Fitting a minibinder to a BRCT domain

How does a small protein grip a surface where greasy leucines lie among charged and polar side chains? Covering hydrocarbon is generally rewarding, but every polar group stripped of water needs a new partner. That is the problem posed by our target, a BRCT domain-containing protein from Pseudomonadota.

Here is the target: MRNFNGGEFEFGEILKATKLPLDVPPPDVTVPERSFCFTGTFAYGSRSFCQNAVLKQGGLALNKVTQKLDYLVIGVYATDAWAHSSYGRKIEQAMEYRDRGFPIAIISEDHWVRFV

And here is the 94-residue starting binder: MKKKDKDAIYQLIIQFQELYNEDDDDEDEDEVIKKFFKVVEFMKKILKKLGMKKELKKLNKLAEKFKKSKDEEIFDELYLYMAKVLLKLLRKIR

Computed backbone of the complex, before any changes:
């Protein structure tokens, strides 16, 4: 069975109470020359507002989760239904890269705002 | 820097930020790649006009490398480099 042993059932189901896969402990965030992708809904503002905040500090904004992404930032209003949304695909891709050993950190908006 | 050049840089930033936008999730992959390379070509034109030879040379090299190999790792390098170029362009406006 391709991609469905145990762990992949977790991604293929509606997991309303599923805890977000944040890095624990959350790493310190450095902004200069680091790349950020924002997904979900933010109290800080629109995605453009979040992107401009890191651009102001010399960071980079990407809309695609790549193997070179440093931070995926998940908005504070992330919903129980993230697995069926377009932002859930970004979370799943980031989890996959992190599991493969890429140095992607998955962090919350609450953590991220402390550093911008 | 002329207003026309600043406007072109802002337009480039807007078009780059529209790449891989979640709201356009239903686009087929061929259209997504076509849109991507349109932004690459737009960036090249701006770099050439502003005399940014080092950036233009590296952008050309990465874009051609990706066209030949279609390697995801090379795409990721190219996409990240474009973001770095945009940051440099944004700093020139300020």
């Amino acid at each position: 069975m391709r991609n469905f042993n145990g762990g992949e059932f977790e991604f293929g189901e509606i997991l309303k109470a599923t805890k977000l896969p944040l890095d624990v402990p959350p790493p310190d965030v450095t902004v200069p020359e680091r790349s950020f992708c924002f997904t979900g809904t933010f109290a800080y503002g629109s995605r453009s507002f979040c992107q401009n905040a890191v651009l102001k500090q010399g960071g980079l904004a990407l809309n695609k989760v790549t193997q070179k992404l440093d931070y995926l930032v998940i908005g504070v209003y992330a919903t129980d239904a993230w697995a069926h949304s377009s932002y859930g695909r970004k979370i799943e891709q980031a989890m996959e890269y992190r599991d493969r050993g890429f140095p992607i950190a998955i962090i919350s908006e609450d953590h991220w705002v402390r550093f911008v | 820097m002329k207003k026309k050049d600043k406007d072109a840089i802002y337009q480039l930033i807007i078009q780059f930020q529209e790449l891989y936008n979640e709201d356009d999730d239903d686009e087929d992959e061929d259209e997504v790649i076509k849109k991507f390379f349109k932004v690459v070509e737009f960036m090249k034109k701006i770099l050439k006009k502003l005399g940014m030879k080092k950036e233009l040379k590296k952008l050309n090299k990465l874009a051609e490398k990706f066209k030949k190999s279609k390697d995801e790792e090379i795409f990721d390098e190219l996409y990240l480099y474009m973001a770095k170029v945009l940051l440099k362009l944004l700093r020139k406006i300020r």

Every structure and every verdict on binding here is computed rather than measured. Residues belong to the binder unless I assign them to the target.

Engineered into the starting design, D76H is predicted to loosen binding greatly. In helix 4, D76 lies against the target's T66 and K68 and hydrogen-bonds to its Q67 backbone. The mutant cannot be placed reliably, so I can only suggest that histidine fits poorly in this arrangement. We keep aspartate.

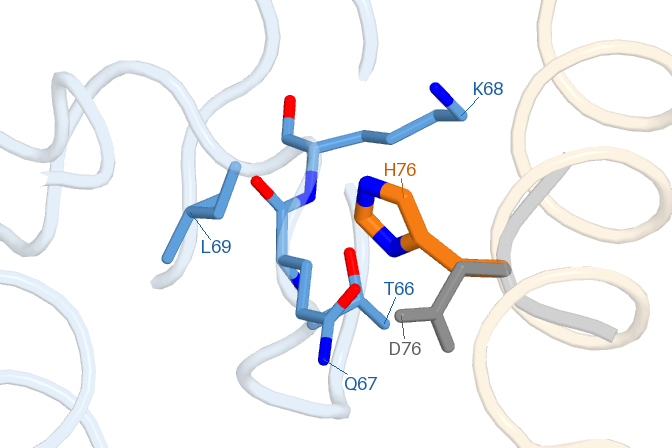
D76H is laid onto the earlier pose near target T66, Q67 and K68, with the old side chain gray, the new orange and the target blue. These views use one predicted model apiece and draw its polar contacts as dashes; the text follows the consensus of the predictions, so the two can differ.

N21S with K84E, compared with the starting design, produces much tighter predicted binding. Loop residue 21 gives up a hydrogen bond to the target's R47, while residue 84 leaves the target's L60 and grazes its K68, plausibly a better neighbor for an acid. Elsewhere Y10, L86 and R91 reach the target's L55, L60 and E33, respectively. We cannot divide the credit, and both swaps go forward.

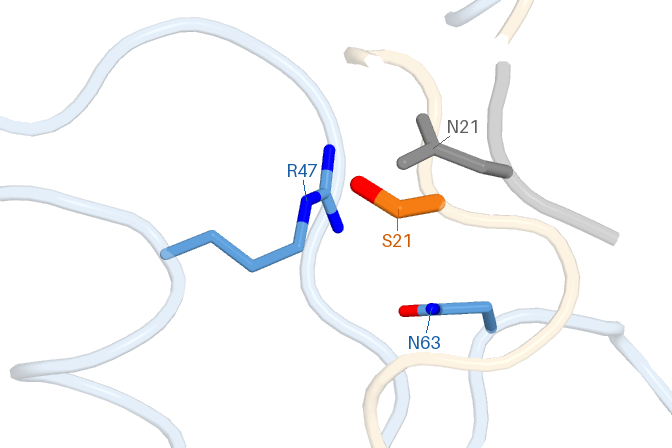
N21S is shown with target R47 and N63.

E22M, in the binding loop, has a neutral predicted influence. Glutamate forms salt bridges with the target's R47 and K90, whereas methionine finds no lasting partner. Those bridges seem dispensable, perhaps because water competes for exposed charges. The swap is set aside.

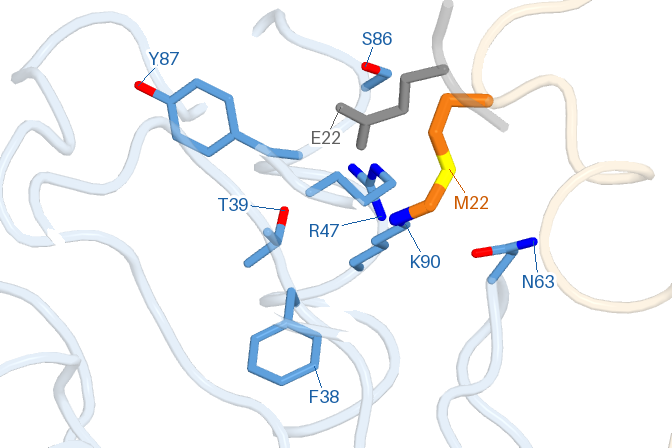
E22M is shown with target residues including R47 and K90.

Engineered into the best design so far, Y79W, L80T and L90F are predicted to weaken binding sharply. Along helix 4, Y79 hydrogen-bonds to the target's N63 backbone, L80 meets its K68, and L90 covers its L55. With no trustworthy pose for the mutant, we cannot assign blame, and all three are dropped.

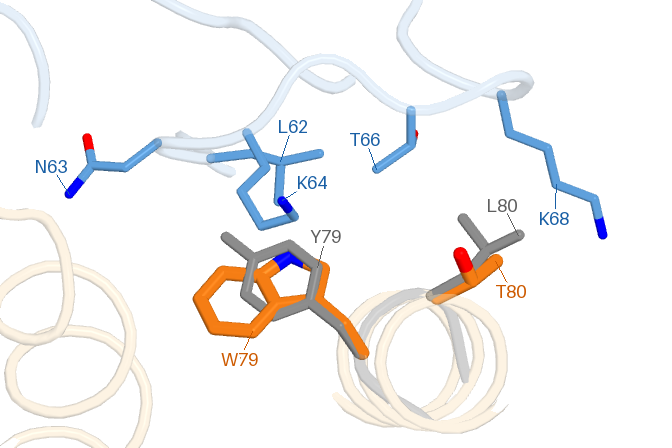
Y79W and L80T are laid onto the earlier pose near target N63, K64, T66 and K68.

E18Q with A83L, compared with the best design so far, produces looser modelled binding. Residue 18 only brushes the target's N63 either way. Leucine 83 makes fuller contact with the target's L60 and L62, yet Y79 loses its hydrogen bond and Q17 leaves that same L60. The extra bulk may displace useful neighbors. Neither swap stays.

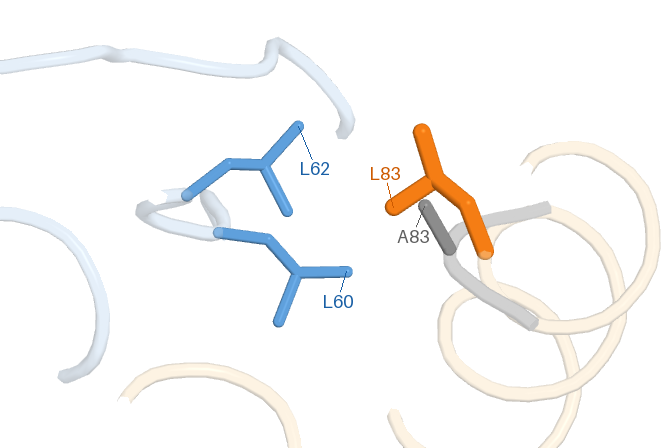
A83L is shown with target L60 and L62.

Y10R, L19A and Y79E together disfavor binding in the prediction. Residue 10 lets go of the target's L55, and residue 19 loses its backbone hydrogen bond to the target's N63. Glutamate 79 still bonds to that asparagine's backbone but leaves the target's K64 and T66, and the binder shifts. Lost nonpolar contact is a plausible cost, and we discard the set.

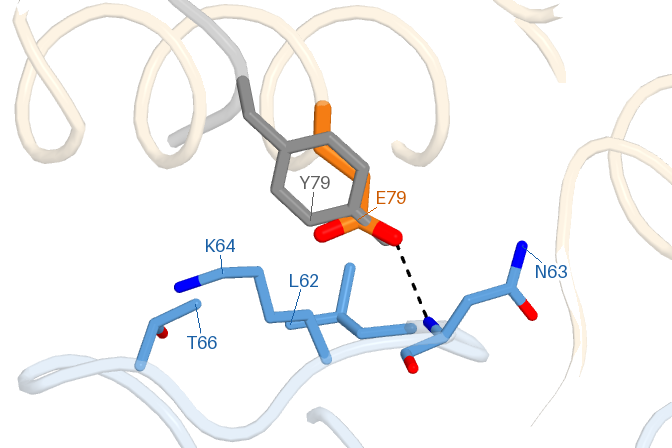
Y79E is shown with target L62, N63, K64 and T66.

Introduced together, E22P, L90I and R91K are predicted to tighten binding. Proline rests against the target's R47 without a salt bridge and may stiffen the loop. Isoleucine keeps the target's L55 and adds its G58 and L60, while lysine preserves the salt bridge to its E33. The wider nonpolar coverage could explain the gain, though no swap is isolated. All three go forward.

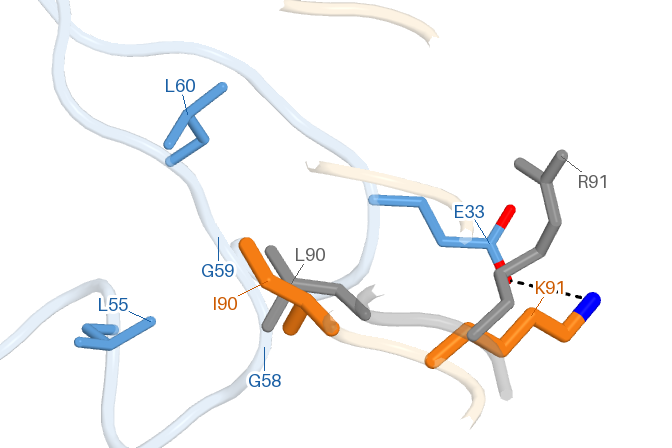
L90I and R91K are shown with target E33, L55, G58 and L60.

Y10S, I13Y and P22W, set against the best design so far, produce far looser predicted binding. Serine abandons the target's L55, tyrosine hydrogen-bonds to its Q51, and tryptophan reaches its F38 and F42. But the binder shifts, pulling F16 and Q17 off the target's L60. The new contacts apparently cannot repay the old ones, so we pass on this mutant.

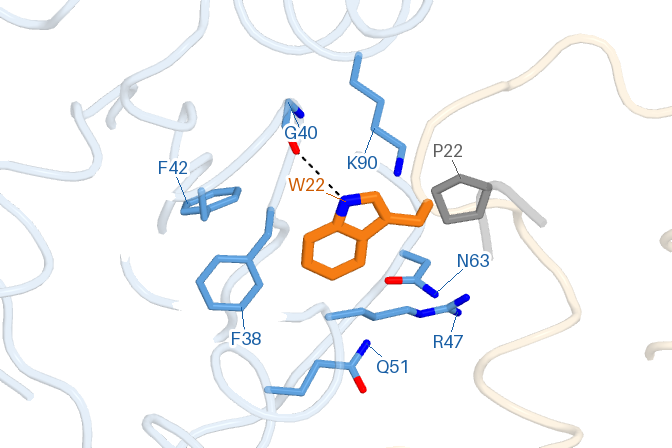
P22W is shown with target residues including F38, F42, R47 and Q51.

F16G with Y20F, in helix 1 and the following loop, is expected to disfavor binding. Glycine has no side chain to replace the ring against the target's L60 and L62, and it may also weaken the helix. Residue 20 loses touch with the target's K64. Either could matter, and both are left behind.

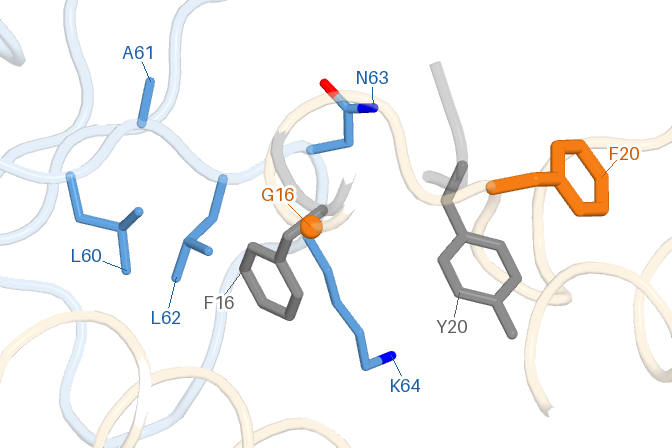
F16G and Y20F are shown with target L60, L62 and K64.

Built into the best design so far, I13M, P22E and D25R loosen computed binding. Methionine still meets the target's L55, glutamate restores the salt bridge to its R47, and arginine finds no partner. Meanwhile F16 and Q17 slip off the target's L60, a loss the restored bridge apparently cannot offset. None is retained.

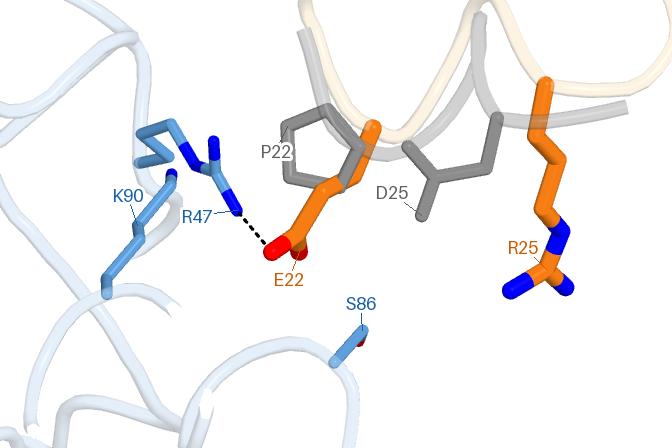
P22E and D25R are shown with target R47, S86 and K90.

D25R alone, compared with the best design so far, produces equivalent predicted binding. This loop aspartate only skims the target's S86, and arginine makes no lasting contact. That points to I13M or P22E as the previous mutant's trouble. We stay with aspartate.

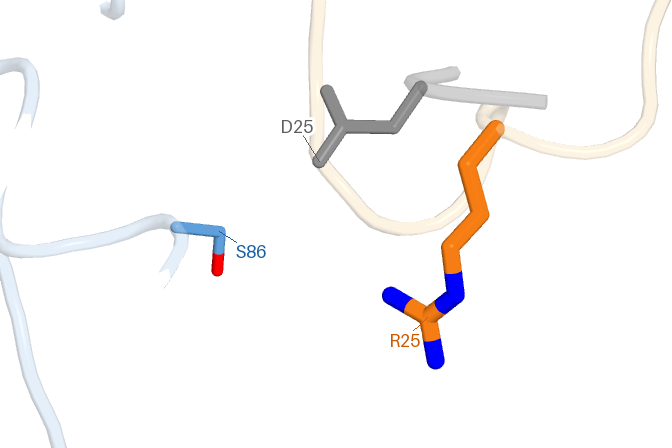
D25R is shown with target S86.

E18Y with L80M has a neutral modelled influence. Tyrosine merely grazes the target's S48, Q51 and N63, while methionine keeps its K68 and adds its T66. Both positions seem to tolerate these changes without profiting, so neither swap is adopted.

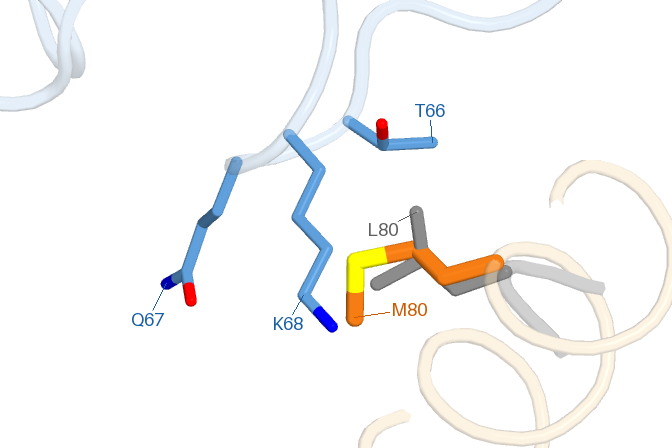
L80M is shown with target T66, Q67 and K68.

Engineered into the best design so far, I13A is predicted to tighten binding. Alanine still touches the target's L55, and now Q17 reaches that leucine too. I infer that a smaller side chain lets helix 1 settle more snugly, which fits the setbacks of the mutants carrying tyrosine or methionine here. Alanine goes forward.

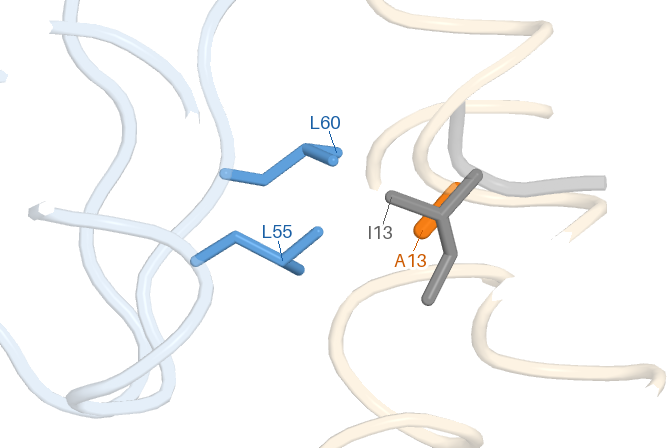
I13A is shown with target L55 and L60.

Q17M with D76M, measured against the best design so far in the computation, leaves binding about the same. Methionine 17 keeps glutamine's contacts with the target's Q51, L55, L60 and A61, though it loses the hydrogen bond to the A61 backbone. D76 by now only brushes the target's K64, and methionine leans on that lysine and the target's T66. Gains may be offsetting losses, and we keep neither swap.

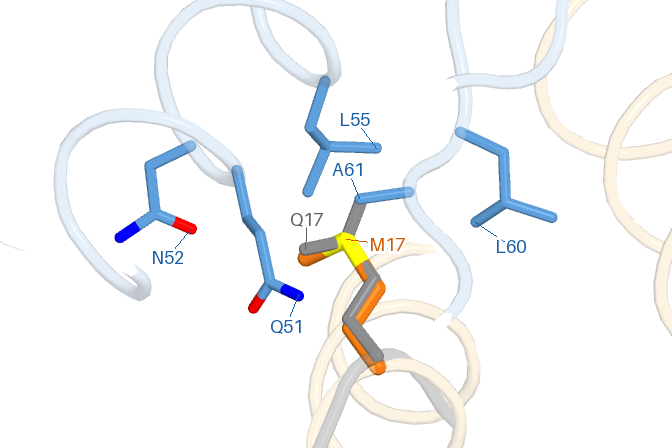
Q17M is shown with target Q51, L55, L60 and A61.

A13W with Q17M, both in helix 1, strongly disfavors predicted binding. Tryptophan touches the target's L55, but the binder shifts, and Y10, F16 and residue 17 lose their hold on the target's leucines. Since Q17M was tolerated in the previous pair, the likelier cause is tryptophan acting as a wedge. Both are dropped.

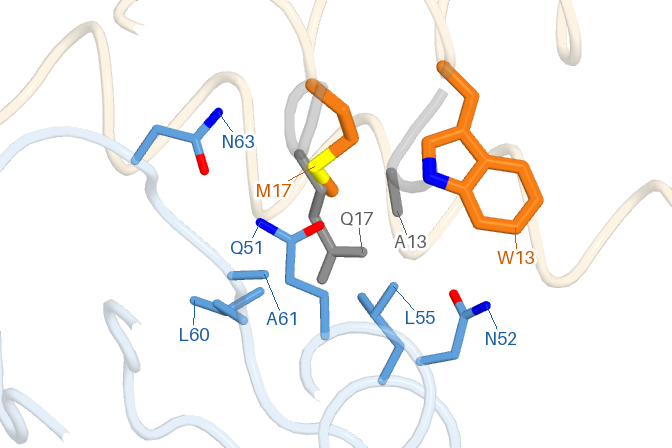
A13W and Q17M are shown with target Q51, L55, L60, A61 and N63.

Placed alone in the best design so far, Y79W is predicted to loosen binding greatly. Tryptophan still meets the target's L62 and K64 but loses its T66 and the hydrogen bond to its N63 backbone. F16, Q17 and F75 lose contacts too. Tyrosine's size and hydroxyl seem to suit this spot together, since glutamate kept the bond yet belonged to a weaker mutant. Tyrosine stays.

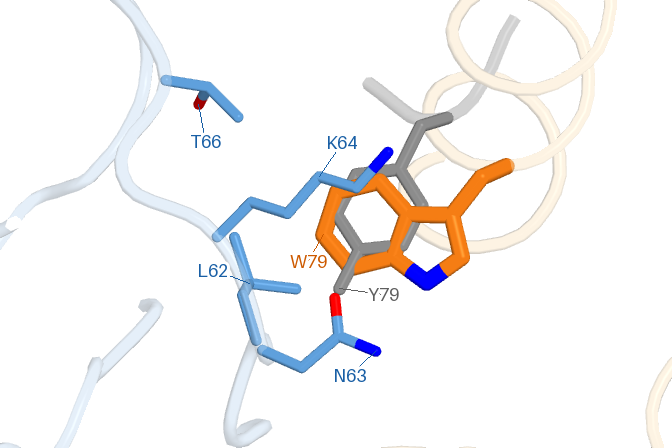
Y79W is shown with target L62, N63, K64 and T66.

E18G, compared with the best design so far, produces equivalent predicted binding. Either residue only skirts the target's N63, and Q17 gains a backbone hydrogen bond to its Q51. This side chain seems to contribute little, and the swap is not kept.

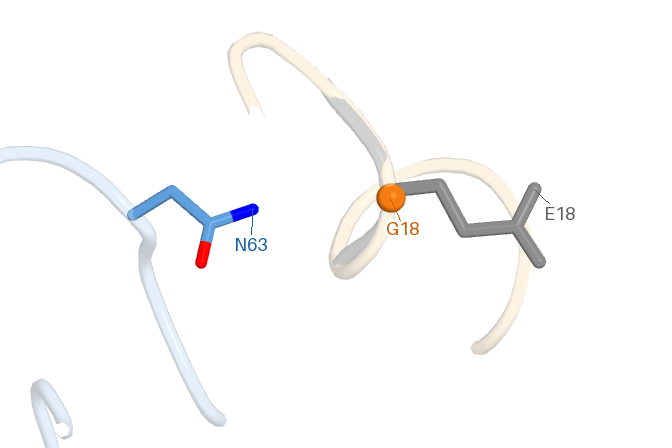
E18G is shown with target N63.

The best design overall carries I13A, N21S, E22P, K84E, L90I and R91K, and is predicted to bind far better than the start: MKKKDKDAIYQLAIQFQELYSPDDDDEDEDEVIKKFFKVVEFMKKILKKLGMKKELKKLNKLAEKFKKSKDEEIFDELYLYMAEVLLKLIKKIR

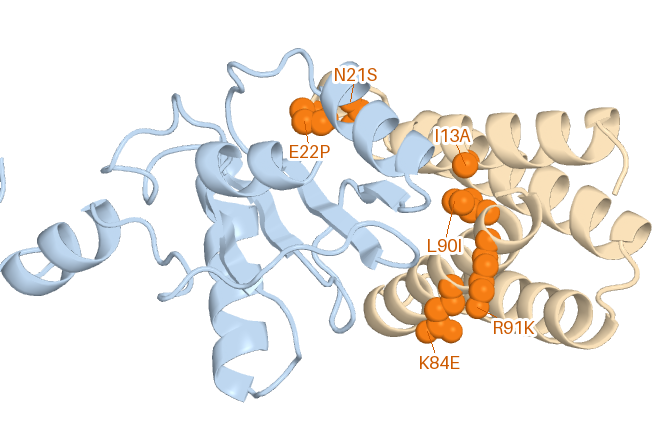
The final complex is shown with the target pale blue, the binder pale orange and the side chains changed from the start as orange spheres.

So what does this target want? The predictions favor close nonpolar cover over its L55, L60 and L62, shared between helices 1 and 4. That means aromatic rings at binder positions 10 and 16, aliphatic side chains at 86, 87 and 90, and a small alanine at 13. They also favor satisfying the target's backbone, with Y79 bonding to its N63 and Q17 to its A61, though methionine can pass at 17. The main chain at 17 and 19 holds the target's N63 as well.

Around this core, the favored design pairs E84 with the target's K68 and K91 with its E33, and sets proline against its R47, where a salt bridge appears unnecessary. Positions 18 and 25 look permissive. The predictions argue against tryptophan at 79, bulk at 13 and probably 83, stripping the rings from 10 or 16, and, at least in the starting design, histidine at 76. Above all, they disfavor new contacts that come at the price of lifting the binder off the target's leucines.